# Designing a nanobody against a bacterial DUF4258 protein

The target is a bacterial protein containing a DUF4258 domain, and the binder is a nanobody (VHH).

Target sequence: MQVTKHAKERMKERCGLNDKSSERLAKIAYEKGLRHGDLTGNLKKWVDKQYFYNRQANQVRLYGDKAYIFHNQKLITVIQIPHNLVKEVVRISKKGIGVGC

Starting nanobody: QVQLQESGGGLVQAGGSLRLSCAASGNISSIYMMGWYRQAPGKEREFVAGIYRRGTYYADSVKGRFTISRDNAKNTVYLQMNSLKPEDTAVYYCAAKGSRREFGYWGQGTQVTVSS

Structure prediction before any mutation:
């Protein structure tokens, strides 16, 4: 999984991960994370807002307590999901087993 | 091909109001999202307000003071700016995100200057 220099810095800053672990987690999030179409309510509004802030983004995955922002299959940044919305991520995932950082 | 044309900028005293307009033309059926961004001297362009389907979205710094709206018949998006502050001084740009979900269309910008 390709990860930009900026995304590597954010993965280290917000997740404490090195480059190898960042690439592995990005691949997991891309494959298993919630997609835009899976979302409703305030969580969907929050994700829609992130497209305005991340102008190159064209895909998002929610996995654990983080939003993984992609251009195609390249991770461009990772964003902390607001605490009050993380429970909605768990609820939609049914199993709630995303092991973000 | 989408073209965006802003209007409505100007000089206003603090506490005043302005209404910006952004008229879209061309292949507008391909537009998913439209929004306003601003750039003050020496700063990066920042998000102000956006509209996507029936939802409206605002930067925290303008929430409650600015209102974005759309007139589909005129293919025009408006930004009503109330309770303006000197820190709102910037060039305001209209932007649109096309069918591939990338912001690829920008207007020329309109200057807003708020004096104290």
């Amino acid at each position: 999984m390709q990860v930009t220099k900026h995304a590597k810095e954010r993965m280290k800053e917000r997740c404490g991960l090195n480059d190898k672990s960042s690439e592995r987690l990005a691949k997991i999030a891309y494959e298993k994370g919630l997609r835009h179409g899976d979302l409703t309510g305030n969580l969907k509004k929050w994700v829609d807002k992130q497209y305005f802030y991340n102008r190159q983004a064209n895909q998002v995955r929610l996995y654990g307590d983080k939003a993984y922002i992609f251009h195609n299959q390249k991770l461009i940044t990772v964003i902390q999901i607001p605490h009050n919305l993380v429970k909605e991520v768990v609820r939609i995932s049914k199993k709630g087993i995303g092991v973000g950082c | 091909q989408v073209q965006l044309q802003e209007s409505g900028g100007g000089l206003v005293q603090a506490g005043g109001s302005l209404r910006l307009s952004c008229a879209a033309s061309g292949n507008i059926s391909s537009i998913y999202m439209m929004g306003w961004y601003r750039q003050a001297p020496g700063k990066e362009r920042e998000f102000v307000a956006g509209i996507y389907r029936r939802g409206t979205y605002y930067a925290d710094s303008v929430k409650g003071r600015f209102t974005i709206s759309r007139d589909n018949a005129k293919n025009t998006v408006y930004l009503q700016m109330n309770s303006l502050k000197p820190e709102d001084t910037a060039v305001y740009y209209c932007a649109a995100k096309g069918s591939r979900r990338e912001f690829g269309y920008w207007g020329q910008g309109t200057q807003v200057t708020v004096s104290s």

The site centers on a helical stretch of the target, where charged K44, K45, D48 and K49 sit beside aromatic Y51, F52 and Y53. It extends to helical H36, loop residues R55, Q56 and A57, and strand residues N58 and H71. Numbering runs sequentially along each chain, with no antibody scheme.

All structures and effects on binding here are computed, and none is measured. Each design is compared with the baseline, the best design up to that point, beginning with the starting nanobody.

## 1. Positions 35 and 57

Swapping G to R at position 35 and Y to H at position 57 seems to diminish predicted affinity sharply. In CDR2, the binder's Y57 lies against target K45, D48, K49 and F52 and hydrogen bonds to D48, while G35 in CDR1 has no lasting contact. The variant cannot be placed reliably on the target. Histidine's shorter reach or arginine's bulk could be responsible.

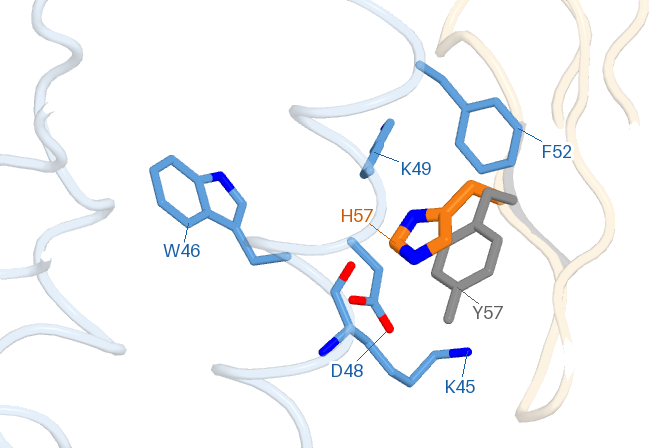
Y to H at position 57, overlaid on the earlier pose near target K45, D48, K49 and F52, with the old side chain gray, the new one orange and target residues blue. Each close-up shows one of several predicted models, with close polar atoms joined by dashes; the description keeps to bonds found in a majority of the models.

## 2. Positions 50 and 57

Against the baseline, G to L at position 50 with Y to V at position 57 greatly lowers predicted affinity. The binder's G50, in CDR2, only grazes target F52. Leucine adds bulk there, while valine lacks both the ring and the hydroxyl that Y57 offers the helix. No dependable pose emerges, and either swap may contribute.

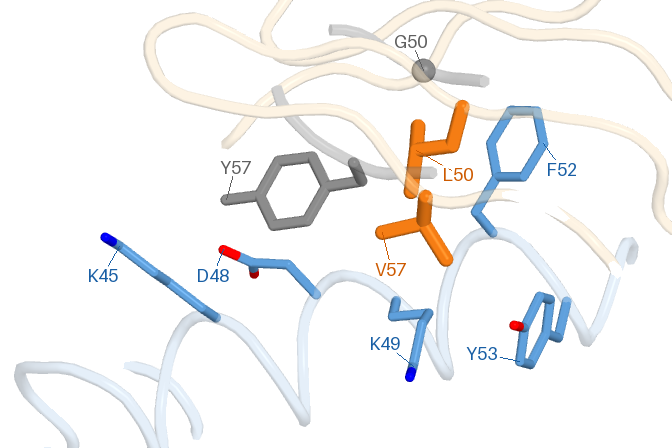
Y to V at position 57 and G to L at position 50, with target K45, D48, K49 and F52.

## 3. Position 35

The read on G to F at position 35 is probably a large loss in affinity, as modelled. The glycine has no stable target contact to lose, yet this swap alone leaves the binding arrangement uncertain. A likely inference is that there is no room for a large side chain here.

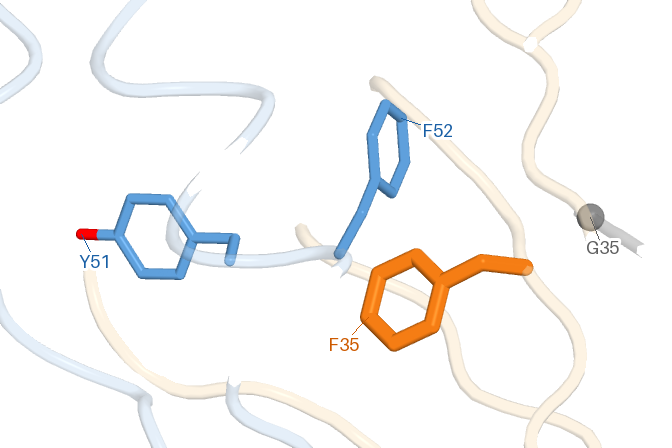
G to F at position 35, with target Y51 and F52.

## 4. Positions 50 and 57

Introduced together, G to L at position 50 and Y to L at position 57 impair predicted binding. The binder's L50 rests against target F52, and L57 keeps contact with K45 and K49 but gives up D48 and F52. The pose shifts: binder Y32 reaches target H36, but binder F47 leaves Y53, and the backbone of binder Y58 loses its hydrogen bond to K49.

The loss is smaller than in design 2, which differs only at position 57. Leucine may cover more of the helix than valine can.

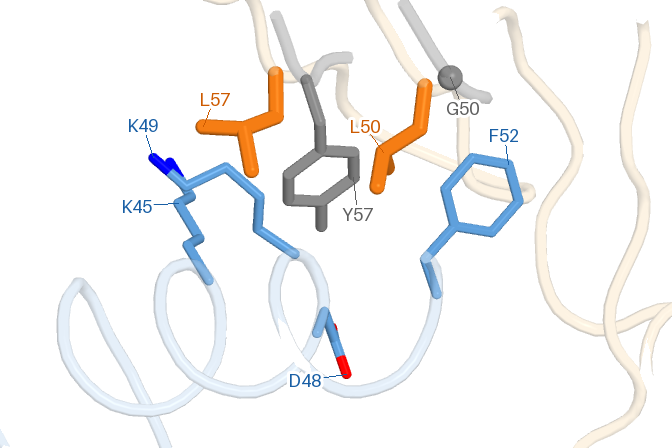
Y to L at position 57 and G to L at position 50, with target K45, D48, K49 and F52.

## 5. Positions 55 and 101

The bottom line on G to S at position 55 with R to K at position 101 is improved predicted binding. The new S55 in CDR2 brushes target K45. In CDR3, K101 lightly touches target A57 and N58, where the arginine lay more firmly against N58.

The clearer changes are elsewhere. Binder Y32 gains contact and a hydrogen bond with target H36, and M33 reaches D48. Binder R53 no longer sits near the like charge of K44, although Y52 loosens from D48 and Y58 loses its bond to K49. The gain may come from this resettling, and neither swap can be credited alone. Both carry forward into the new baseline.

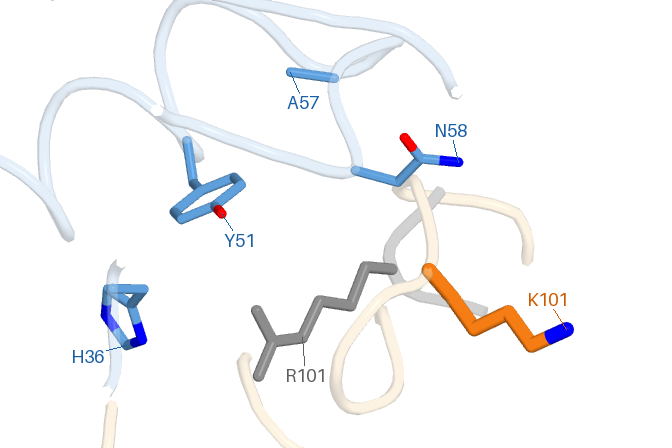
R to K at position 101, with target H36, Y51, A57 and N58.

## 6. Position 57

Swapping Y to R at position 57 seems to cut predicted affinity severely, leaving no reliable pose. Arginine could in principle pair with target D48, but K45 and K49 flank that acid. A positive charge probably suits this spot less well than a neutral ring that lies along the lysines and reaches F52.

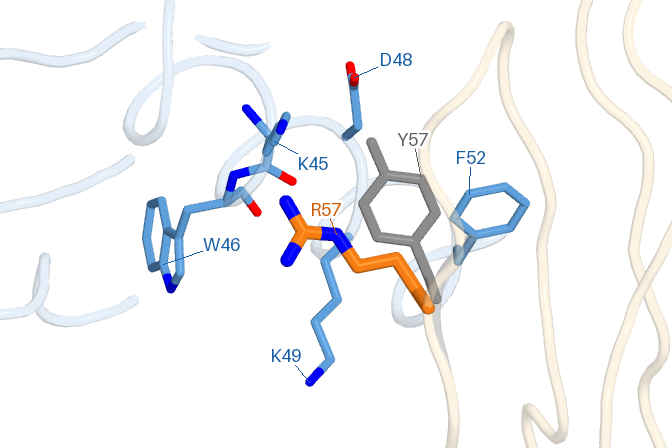
Y to R at position 57, overlaid on the earlier pose near target K45, D48, K49 and F52.

## 7. Position 33

Relative to the baseline, M to L at position 33 lowers predicted affinity by a wide margin. The binder's M33, in CDR1, nestles against target D48, Y51 and F52, and with leucine the complex no longer takes a trustworthy shape. Both residues are hydrophobic, so the fit probably depends on methionine's flexible, unbranched chain.

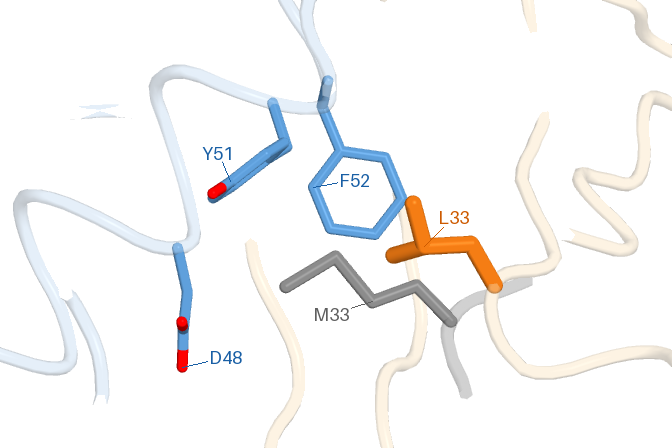
M to L at position 33, with target D48, Y51 and F52.

## 8. Position 97

For K to R at position 97, the prediction is probably no real difference. The lysine in CDR3 skims target Y51 and A57, while arginine settles more fully against Y51. The charge is conserved and the closer contact brings no clear benefit, so the baseline keeps K97.

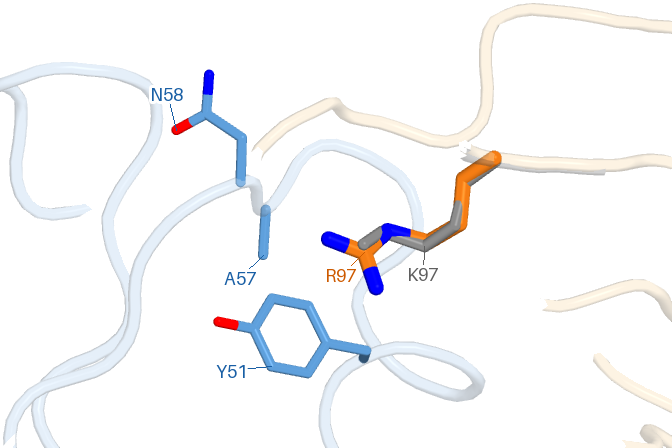
K to R at position 97, with target Y51, A57 and N58.

## 9. Positions 50 and 102

In this binder, G to R at position 50 with E to W at position 102 badly impairs predicted binding. The binder's G50 sits just beside target F52, and E102 in CDR3 lies against Q56 and H71. The variant has no credible placement. Crowding near F52 or the loss of a polar partner for Q56 and H71 could each explain that.

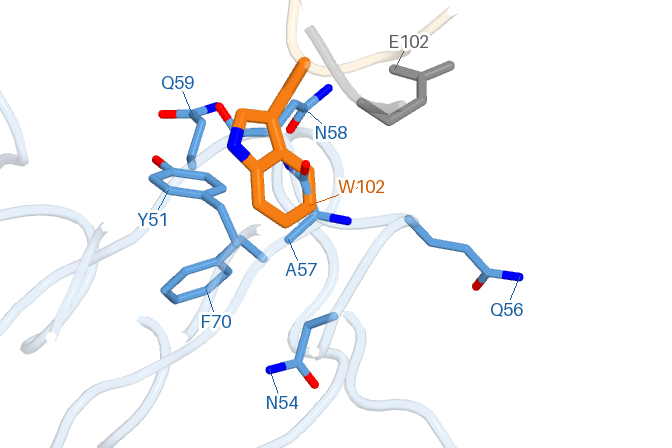
E to W at position 102, overlaid on the earlier pose near target Q56, A57 and N58.

## 10. Positions 51 and 57

The upshot of I to F at position 51 with Y to R at position 57 is much poorer predicted binding. The binder's I51, in CDR2, has only marginal contact with target F52, and the variant's pose is unresolved. Arginine at 57 does comparable damage alone in design 6, so little can be learned about the phenylalanine.

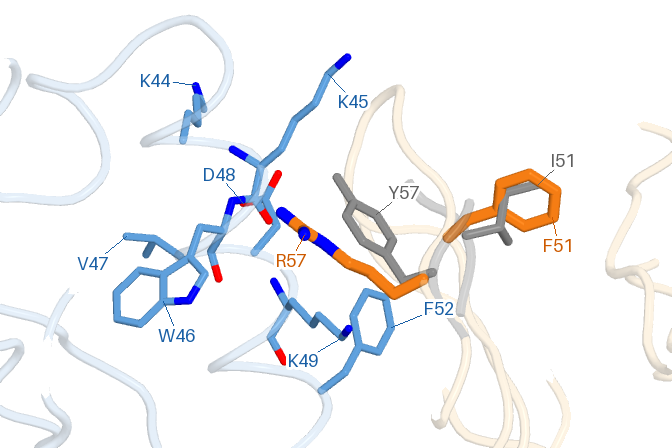
Y to R at position 57 and I to F at position 51, overlaid on the earlier pose near target K45, D48, K49 and F52.

## 11. Positions 35 and 57

Combining G to F at position 35 with Y to R at position 57 seems to diminish predicted affinity drastically. In this baseline, binder G35 just reaches target F52, and Y57 still spans the helix. Each swap is disruptive by itself, and together they again yield no dependable pose.

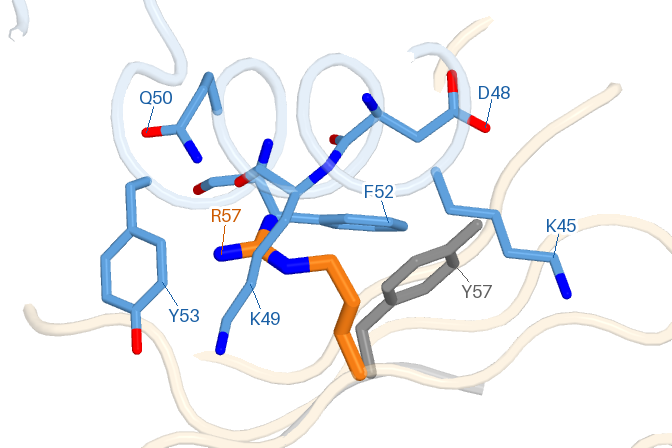
Y to R at position 57, overlaid on the earlier pose near target K45, D48, K49 and F52.

## 12. Position 52

Compared with the baseline, Y to R at position 52 raises predicted affinity. The tyrosine in CDR2 makes only glancing contact with target D48, whereas arginine lies against it and forms a salt bridge. The new charge comes close to target K44, and binder Y57 loses contact with K49, but the balance is favorable. The salt bridge may help, as may removing a poorly engaged ring. R52 joins the baseline.

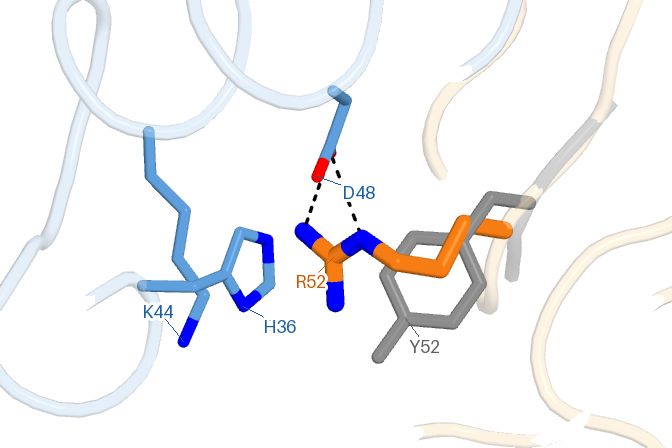
Y to R at position 52, with target H36, K44 and D48.

## 13. Position 57

The computed verdict on Y to D at position 57 is probably a large loss in affinity. The binder's Y57 covers target K45, D48 and F52 and hydrogen bonds to D48. Aspartate is much shorter and would bring a negative charge toward that acid, and no reliable pose remains. Since arginine also fares badly, the ring and hydroxyl appear more useful than either charge.

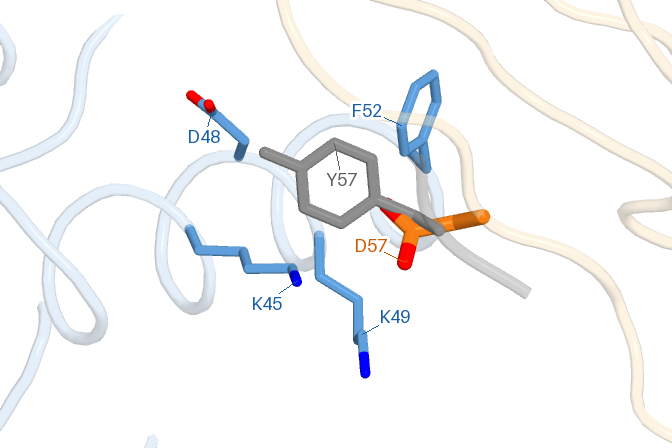
Y to D at position 57, with target K45, D48, K49 and F52.

## 14. Position 33

Once introduced, M to Y at position 33 strongly impairs predicted binding. Methionine fits against target D48, Y51 and F52, while the tyrosine variant cannot be positioned with any certainty. Together with the leucine result, this suggests a tight space that accepts neither a branch nor a rigid ring.

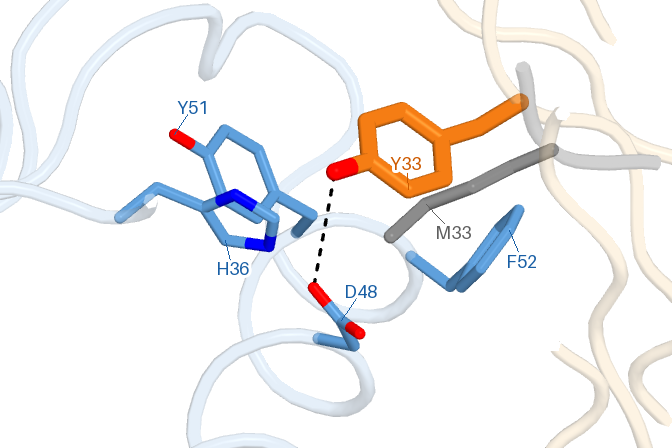
M to Y at position 33, with target H36, D48, Y51 and F52.

## 15. Positions 50 and 57

The net result of G to Y at position 50 with Y to D at position 57 is far poorer predicted binding, with no convincing pose. Aspartate at 57 is already enough to cause such a loss. A new ring beside target F52 does not rescue it, and that ring's own effect is unknown.

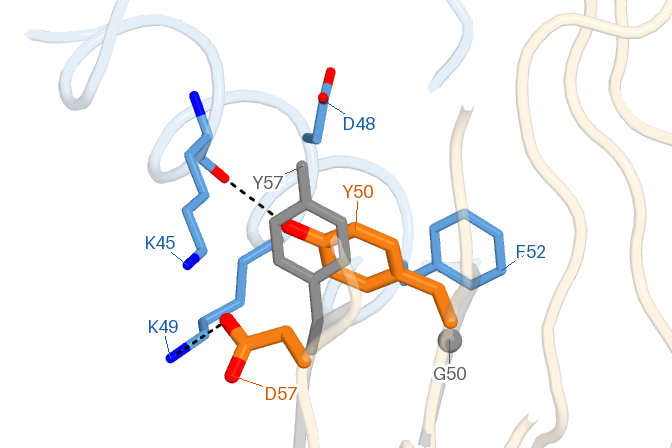
Y to D at position 57 and G to Y at position 50, with target K45, D48, K49 and F52.

## 16. Position 52

Swapping R to S at position 52 seems to leave predicted affinity about intact. Serine only brushes target D48, so the salt bridge goes, along with the unfavorable approach to K44. Binder Y32 now contacts and hydrogen bonds to D48, while Y57 loses its own bond to D48 and regains K49.

The salt bridge therefore looks dispensable, perhaps because a small residue lets Y32 serve the acid instead. The baseline retains R52.

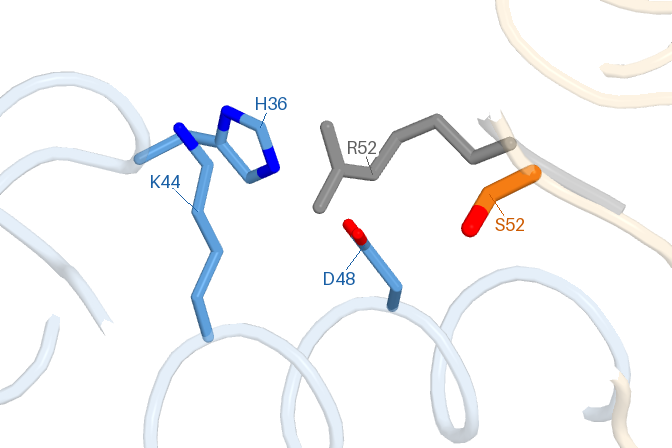
R to S at position 52, with target H36, K44 and D48.

## 17. Positions 100 and 103

Set against the baseline, R to Y at position 100 with F to L at position 103 steeply lowers predicted affinity. In CDR3, Y100 trades arginine's faint contact with target N58 for a firmer one with Y51. The binder's F103 lies against target F52 and R55, with a backbone-to-backbone hydrogen bond to R55. L103 loses all of this and merely grazes H71.

Binder E102 also leaves Q56, and a new hydrogen bond from K97 to the backbone of target A57 does not compensate. Losing the F103 ring is the likelier cause, though the swaps are not tested separately.

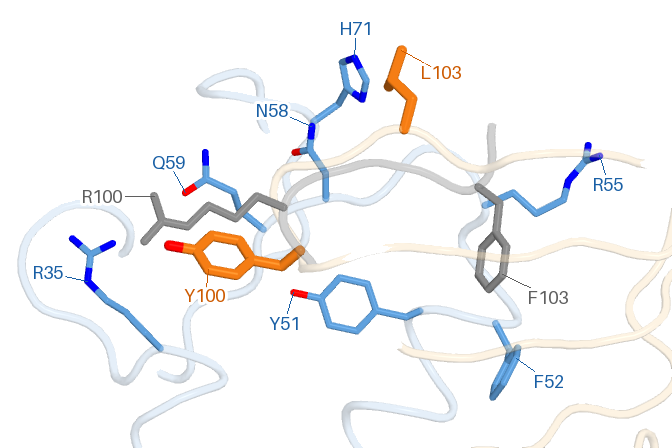
R to Y at position 100 and F to L at position 103, with target Y51, F52, R55, N58 and H71.

## 18. Positions 52 and 101

The read on R to Y at position 52 with K to R at position 101 is probably a loss in affinity, by prediction. Binder Y52 touches target D48 but cannot form a salt bridge, and R101 skims A57 and N58 just as lysine does. Undoing the swap from design 12 could account for the decline, leaving the role of position 101 unclear.

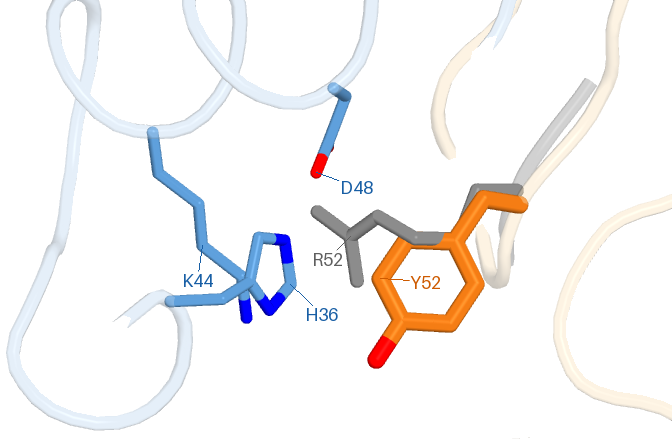
R to Y at position 52, with target H36, K44 and D48.

## 19. Positions 55 and 100

When made together, S to G at position 55 and R to F at position 100 impair predicted binding. Glycine gives up serine's light touch on target K45, and F100 stays as peripheral to N58 as the arginine is. Binder Y57 regains K49, and R52 no longer sits near K44. These modest changes do not explain the loss, and the baseline stands.

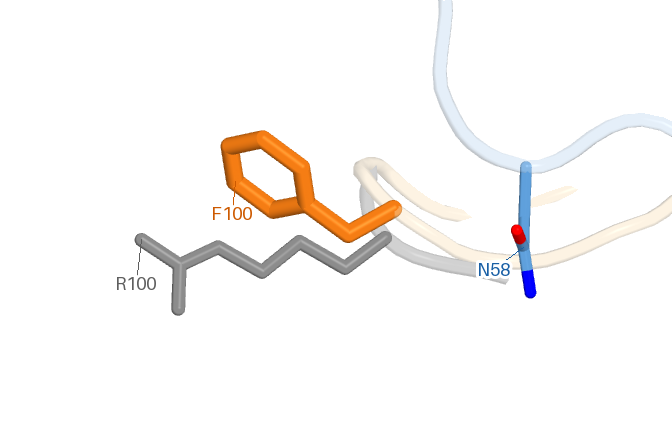
R to F at position 100, with target N58.

## The best design

Design 12 is the best overall, with a confidently modelled interface and far better predicted binding than the start. It carries Y to R at position 52, G to S at position 55 and R to K at position 101.

Final sequence: QVQLQESGGGLVQAGGSLRLSCAASGNISSIYMMGWYRQAPGKEREFVAGIRRRSTYYADSVKGRFTISRDNAKNTVYLQMNSLKPEDTAVYYCAAKGSRKEFGYWGQGTQVTVSS

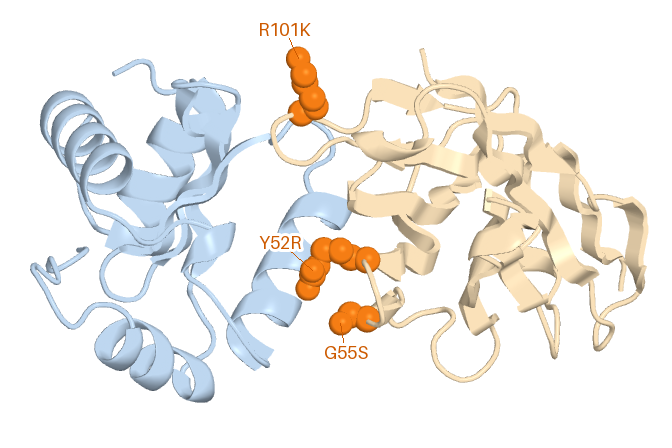
The final complex, with the target pale blue, the binder pale orange and the side chains that differ from the start as orange spheres.

## What this target wants

The predictions favor a binder that surrounds target F52 with hydrophobic and aromatic side chains. Binder M33, F47, Y57 and F103 all touch it, and framework Y37 hydrogen bonds to its backbone. Y37, F103 and W106 also meet target R55, while Y32 engages H36 and E102 contacts Q56 and H71.

Position 33 is best served by flexible methionine and position 57 by tyrosine, with phenylalanine probably needed at 103. Near target D48, position 52 does better with arginine than tyrosine, and serine does about as well as arginine. Position 97 accepts lysine or arginine beside target Y51, and S55 and K101 are favored as a pair.

The swaps to avoid are a charge at 57, leucine or tyrosine at 33, and bulk at 35. Keeping glycine at 50 is also prudent, although larger residues there are only tested alongside other swaps.